User: The target is an acyltransferase.

Target sequence: MRSLNQLIRVQRVLVAIKRAYYTRFWGMDIHPTCVFSLSARFDKTHPKGVHVGAETYIAFDVAILAHDMTRVLQCHTRIGNRCFIGARSIILPGVEIGDGCVIGSGSVVTKSIPAGSIAAGNPATVLRSNIEVGPFGRFTALVDETLRRERDATLQDRTEA

Starting binder: SELQAEKIIAFIQFEQFQFAAEEGMLSLGQFDRLFRVLERQAEDLIRRFEEAGDRRAVRLLRRELRALRRFYRDMRALMLAQ

Predicted starting complex, target first:
Amino acid sequence: MRSLNQLIRVQRVLVAIKRAYYTRFWGMDIHPTCVFSLSARFDKTHPKGVHVGAETYIAFDVAILAHDMTRVLQCHTRIGNRCFIGARSIILPGVEIGDGCVIGSGSVVTKSIPAGSIAAGNPATVLRSNIEVGPFGRFTALVDETLRRERDATLQDRTEA
Amino acid sequence: SELQAEKIIAFIQFEQFQFAAEEGMLSLGQFDRLFRVLERQAEDLIRRFEEAGDRRAVRLLRRELRALRRFYRDMRALMLAQ
Repeated sequence: MRSLNQLIRVQRVLVAIKRAYYTRFWGMDIHPTCVFSLSARFDKTHPKGVHVGAETYIAFDVAILAHDMTRVLQCHTRIGNRCFIGARSIILPGVEIGDGCVIGSGSVVTKSIPAGSIAAGNPATVLRSNIEVGPFGRFTALVDETLRRERDATLQDRTEA
Repeated sequence: SELQAEKIIAFIQFEQFQFAAEEGMLSLGQFDRLFRVLERQAEDLIRRFEEAGDRRAVRLLRRELRALRRFYRDMRALMLAQ
């Protein structure tokens, strides 16, 4: 029987191999800490236009495009640090997704998204602004709520002690 | 609507939770606590959509919550089997 640790190790090895293939053979600008599904598609027509930042997750069947088919132009498509790009999303050529963005599954991102945004839909629209997220776009608000409750309980204990 | 946006965000949080668990980023305690928060949030959304009369959103939320509960059970078993 395979353990969870063995499954995680195999996936990490496969992702690392594929990252090296994209960065070394194709010349894509993908940060070493970026994690992506093996089914994610990065534009091989203009690989120099693919830019993905640190601690960003690219979910399964996401497509990151960097060539403009209607104008036959090569674009630079940028995904910032600490982003979460939900499954089956399409990032159109020339889009810049700022740091700390969360893109919902099945989105088509047609325009640049400001840092600290939650966006979703086709075309994607901003649902929330000025959010804070941790690595891989984890909602800091959810984690912060848990930590805030623990911190508040600790502070009340100190003031009563 | 604001309620629809909250539903979309809840589904994003489900996806983020599953990713974090599958990547080994959560301790068992963190995994359990986060699941309970997501479960309570989904149950609250279901009640609010029921009050609003949006049966389609209720069915979708219940379907996704069942999937999240199945994921929680199965992944927890894998984490304990180590």

All structures and outcomes here are computed, and none is confirmed by experiment. What do the binder mutations E2K, F14A and Q16K do together?

Reply: The model finds this mutant far less likely to bind and cannot place it reliably. In the baseline, E2 forms a salt bridge with target R128, while Q16 lies against target F84 and F139 and hydrogen-bonds to the G137 backbone. Lysine plausibly disrupts both sites. F14 has no steady target contact, though losing it could affect the fold.

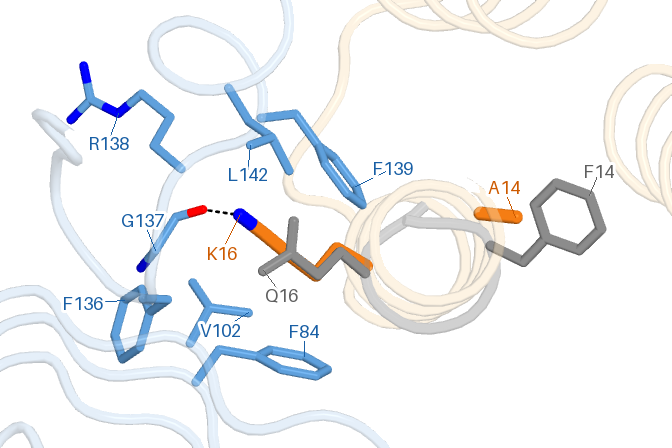
Q16K and F14A with target F84, G137 and F139, showing old side chains in gray, new ones in orange and target residues in blue. Dashes in these pictures mark polar contacts in a single prediction; the text goes by what most predictions agree on, which may be fewer bonds.

User: What about I12E, E15N and V37I?

Reply: Predicted binding becomes far less likely, again without a dependable pose. I12 normally rests on target V102, G104 and F139, where burying a charge is probably costly. Asparagine may also be too short to match E15's hydrogen bonds to target S105 and the A87 backbone. V37 only grazes the target.

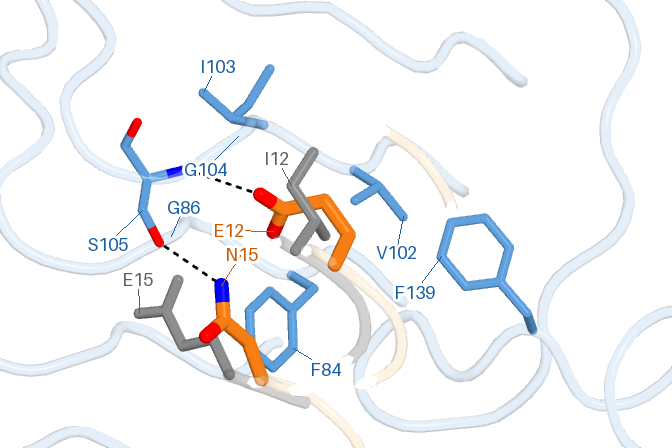
I12E and E15N with target V102, G104, S105 and F139.

User: And I12L alone?

Reply: It is less likely to bind, by the model. Leucine meets the same target residues, V102, G104 and F139, so the contacts do not explain the loss. Isoleucine's branching may simply fit better.

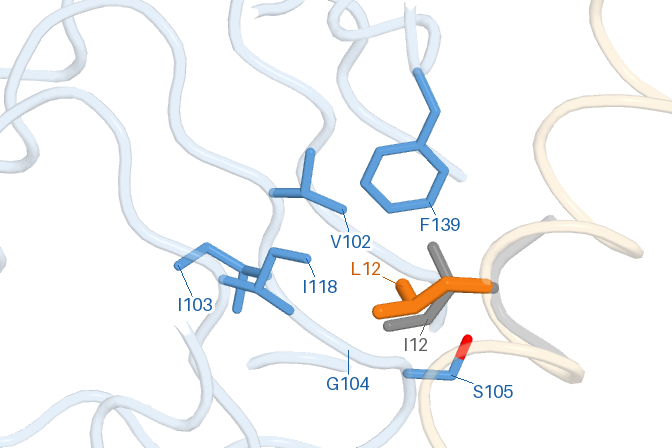
I12L with target V102, G104 and F139.

User: How do Q16Y, G24I and M25I fare?

Reply: They make binding far less likely in the prediction. Y16 loses target F139 and bonds to the backbone of F136 instead of G137. In the binder's loop, I24 gains contact with target L4, I8 and R12, and I25 stays on F136. The pose shifts, breaking the E2 salt bridge and separating I12 from target V102, perhaps to accommodate the added bulk.

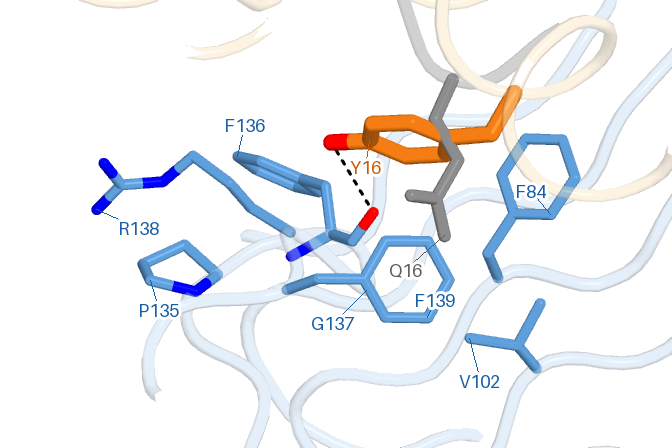
Q16Y with target F84, F136, G137 and F139.

User: What happens with Q16R and F19I?

Reply: The modelled chance of binding falls. R16 reaches target V102 but gives up the G137 hydrogen bond. The F19 ring spans target V35, Y57, F84 and F136, whereas the smaller isoleucine covers only Y57 and F84.

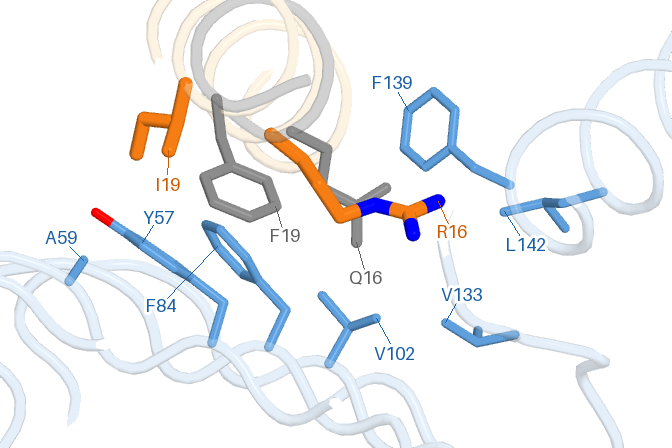
Q16R and F19I with target Y57, F84, V102 and F139.

User: And Q16R with E2K and M25Y?

Reply: This combination is predicted to be far less likely to bind. R16 keeps the bond to target G137 here, and Y25 touches target F136 and R138. However, K2 cannot pair with target R128, and I12 loses target V102, both of which may contribute.

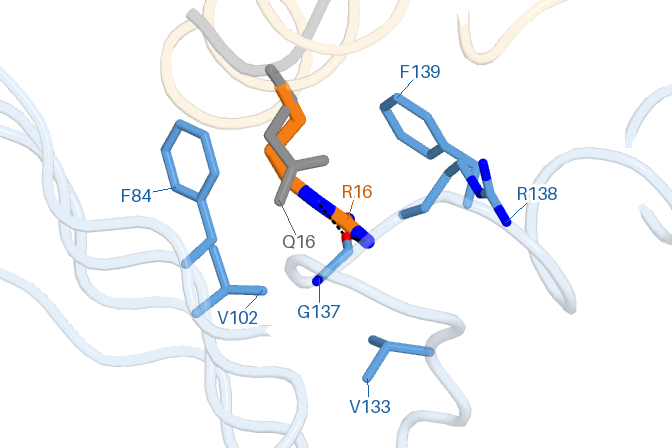
Q16R with target F84, V102, G137 and F139.

User: What does M25R do?

Reply: It makes the design more likely to bind, by the model, and enters the baseline. R25 keeps target F136 and adds R138, despite their like charges. Elsewhere, I12 gains target F84, and F19 trades target F136 for A59 and F60. The benefit may come from this resettling.

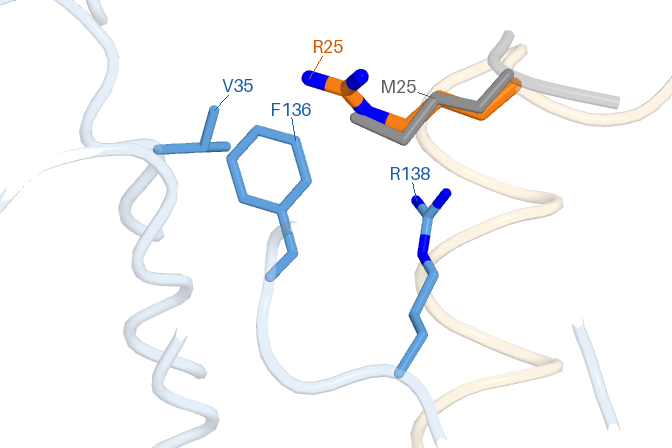
M25R with target F136 and R138.

User: How about E23Q and L34R?

Reply: Binding is predicted to be more likely, so both mutations are carried forward. Q23 keeps its backbone hydrogen bond to target R12 but exchanges target Y57 for Q11. L34 has no stable partner, whereas R34 sits near target R138, a like-charge pairing that hardly explains a gain. F19 also returns to target V35 and F136. Neither mutation can be credited alone.

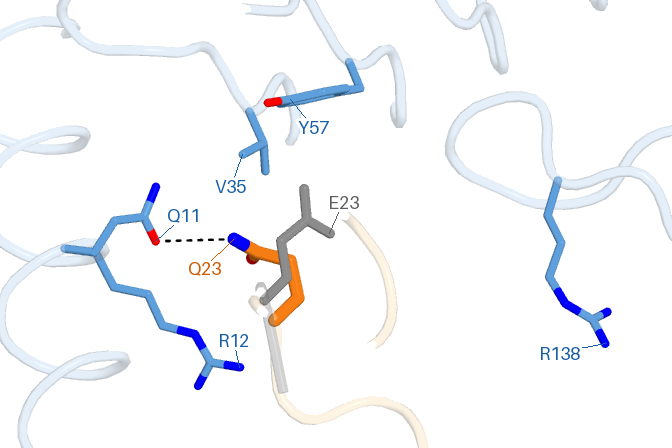
E23Q with target Q11, R12 and Y57.

User: What follows from I9D, Q13V and Q82H?

Reply: The computed likelihood of binding drops sharply. I9 nestles against target I118, R128 and F139, while D9 offers only a salt bridge to R128, and E2 loses its own. V13 scarcely reaches target F139, and H82 leaves target L4 and N5. The loss of nonpolar contact is a plausible cause.

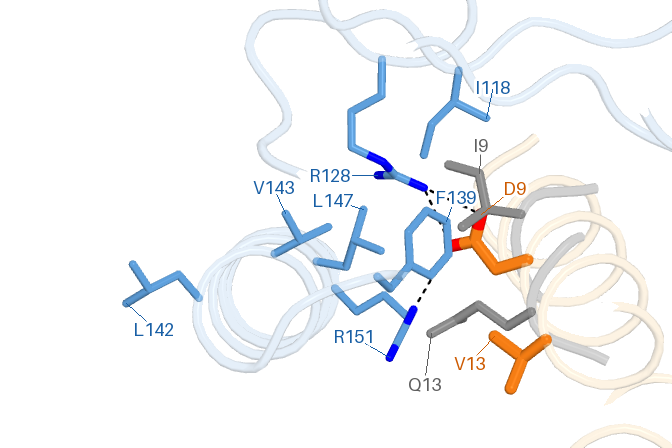
I9D and Q13V with target I118, R128 and F139.

User: And E22V?

Reply: The model rates it less likely to bind. Both side chains merely brush target I8, so the contacts give no explanation. Valine's lower preference for helices is one possibility.

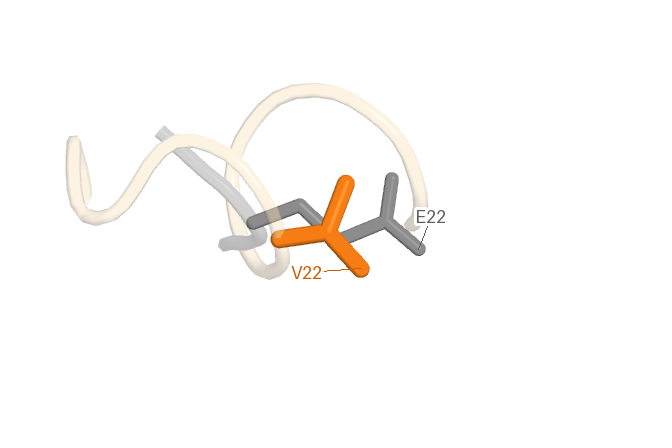
E22V, with no target residue close enough to draw.

User: What do E15N, Q23S and Q82L do?

Reply: Together they lower the predicted chance of binding. N15 still touches target F84 and bonds to S105, but S23 loses the hydrogen bond to target Q11, and L82 loses its hold on target L4 and N5. Binder Q16 also drops a bond to the target F139 backbone. A thinner hydrogen-bond network may be responsible.

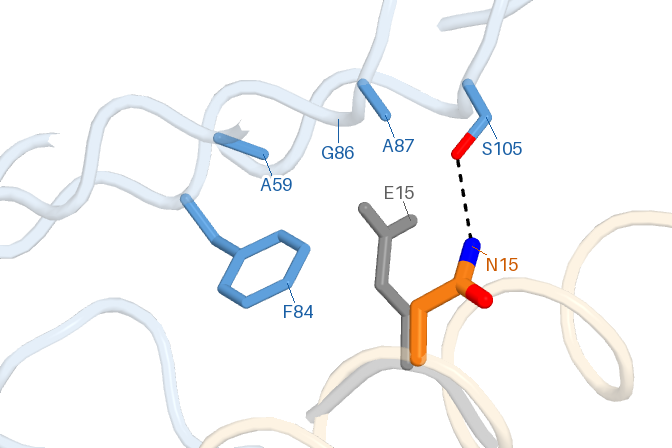
E15N with target F84, A87 and S105.

User: What about Q13A, R25M and M75H?

Reply: This mutant is more likely to bind, according to the model, and becomes the baseline, restoring methionine at 25. Each position keeps its target partner: F139 for A13, F136 for M25 and L4 for H75. Binder Q16 and A20 now meet target R138. Alanine may let the first helix settle closer, but its effect is not isolated.

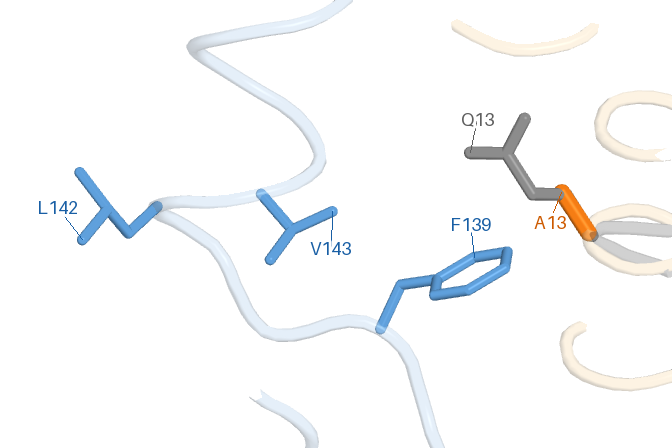
Q13A with target F139, L142 and V143.

User: How do Q16K, R34I and R63E compare?

Reply: By the model, binding is far less likely. K16 keeps the backbone bond to target G137 but loses the one to F139, perhaps because lysine, unlike glutamine, can only donate hydrogen bonds from its side chain. Binder I9 and A13 also come off F139. I34 gains target V143, and position 63 stays outside the interface.

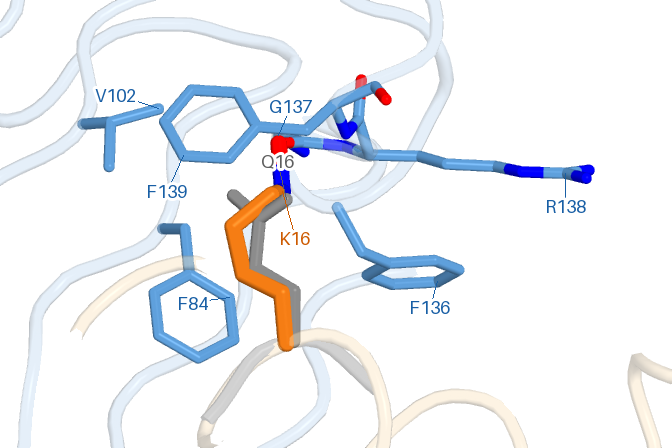
Q16K with target F84, G137, R138 and F139.

User: And F19M with D44M?

Reply: The predicted chance of binding is about the same. M19 holds target Y57 and F84 and swaps F136 for R138, suggesting that a long, flexible nonpolar chain can stand in for the ring. M44 loses D44's contact with target R151. The baseline stays.

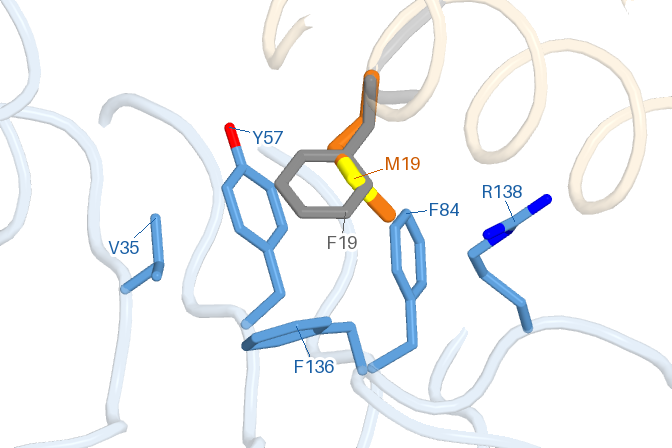
F19M with target Y57, F84, F136 and R138.

User: What happens with A13G, D44N and R47T?

Reply: The model sees little change in the likelihood of binding, and none is kept. G13 only skims target F139, N44 leaves target R151, and position 47 has no lasting contact either way. The contacts at 13 and 44 therefore seem dispensable.

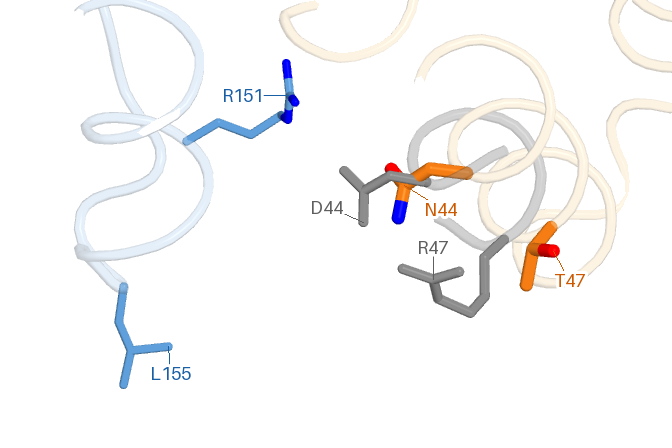
D44N and R47T with target R151 and L155.

User: What about F14I and Q41R?

Reply: This mutant is modelled as about equally likely to bind, so the baseline stands. Neither residue at 14 engages the target, and R41 gives up only Q41's glancing contact with target D144, R148 and R151.

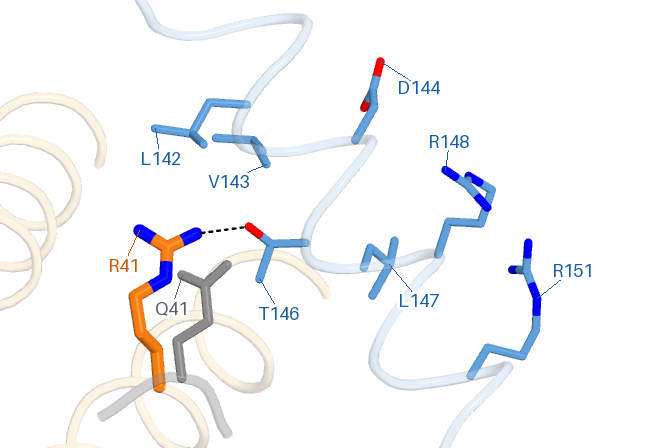
Q41R with target D144, R148 and R151.

User: How do A13Y and Q16H fare?

Reply: They leave the design far less likely to bind in the model. Y13 adds target L142 to its F139 contact. H16 bonds to the target backbone from F136 to R138 but loses F139. Binder I9, I12 and A20 lose target F139, V102 and R138, respectively, so the new rings may crowd the helix.

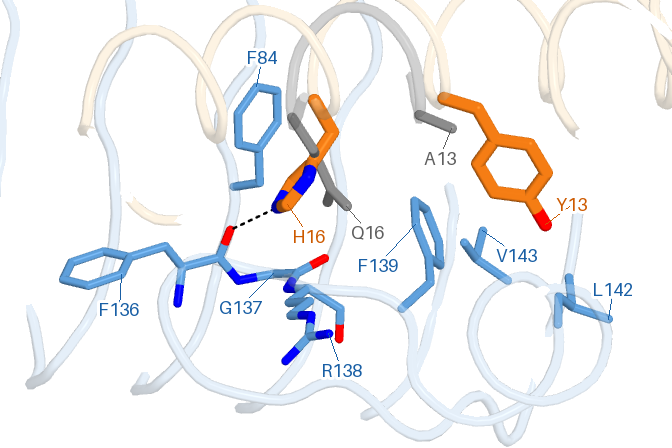
Q16H and A13Y with target F84, R138, F139 and L142.

User: And Q82S?

Reply: Its computed likelihood of binding is essentially unchanged, and it is not adopted. Serine touches target S3 in place of L4 and N5, suggesting that the terminal hydrogen bond to N5 matters little.

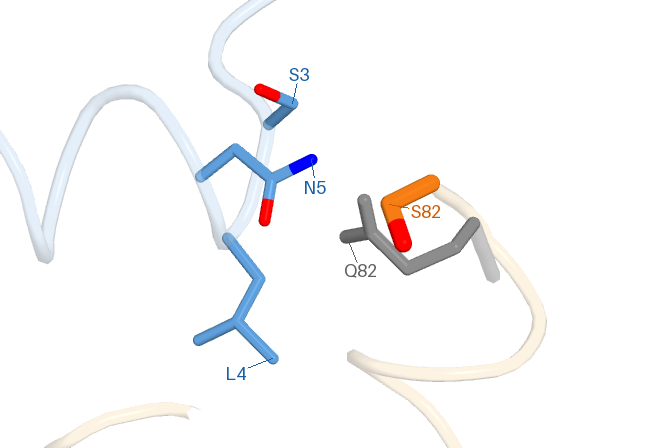
Q82S with target S3, L4 and N5.

User: Which design is best overall?

Reply: The one carrying Q13A, E23Q, L34R and M75H, which has a confidently predicted interface and is far more likely to bind than the start, by the model.

Final binder: SELQAEKIIAFIAFEQFQFAAEQGMLSLGQFDRRFRVLERQAEDLIRRFEEAGDRRAVRLLRRELRALRRFYRDHRALMLAQ

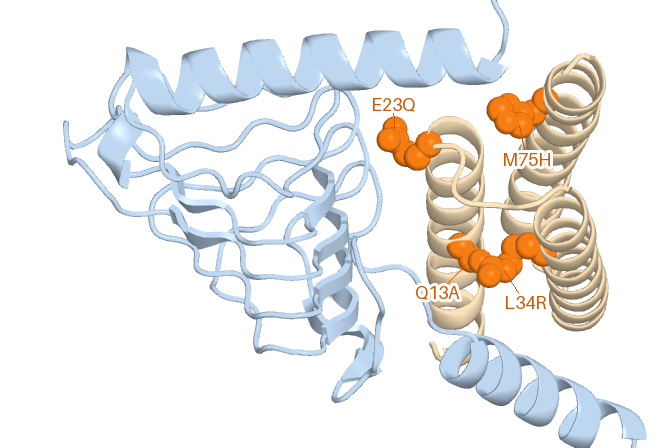
The final complex, with the target in pale blue, the binder in pale orange and side chains that differ from the start as orange spheres.

User: What does this target want from a binder?

Reply: The predictions favor a first helix fitted closely against target F84, V102, I118 and F139. They prefer nonpolar side chains at binder positions 9 and 12, with isoleucine ahead of leucine at 12, and phenylalanine or methionine at 19 to cover target Y57 and F84. A small residue suffices at 13.

Among polar contacts, they favor Q16 bonding to the target backbone at G137 and F139. Every mutant replacing it does worse, though always alongside other mutations. The best design also keeps E2 paired with target R128 and E15 bonded to target S105, while binder positions 41, 44, 47 and 82 appear tolerant.

The predictions argue against valine at 22 and, from combined mutations only, against acidic residues at 9 or 12, lysine at 2, asparagine at 15, isoleucine at 19, and basic or aromatic residues at 16.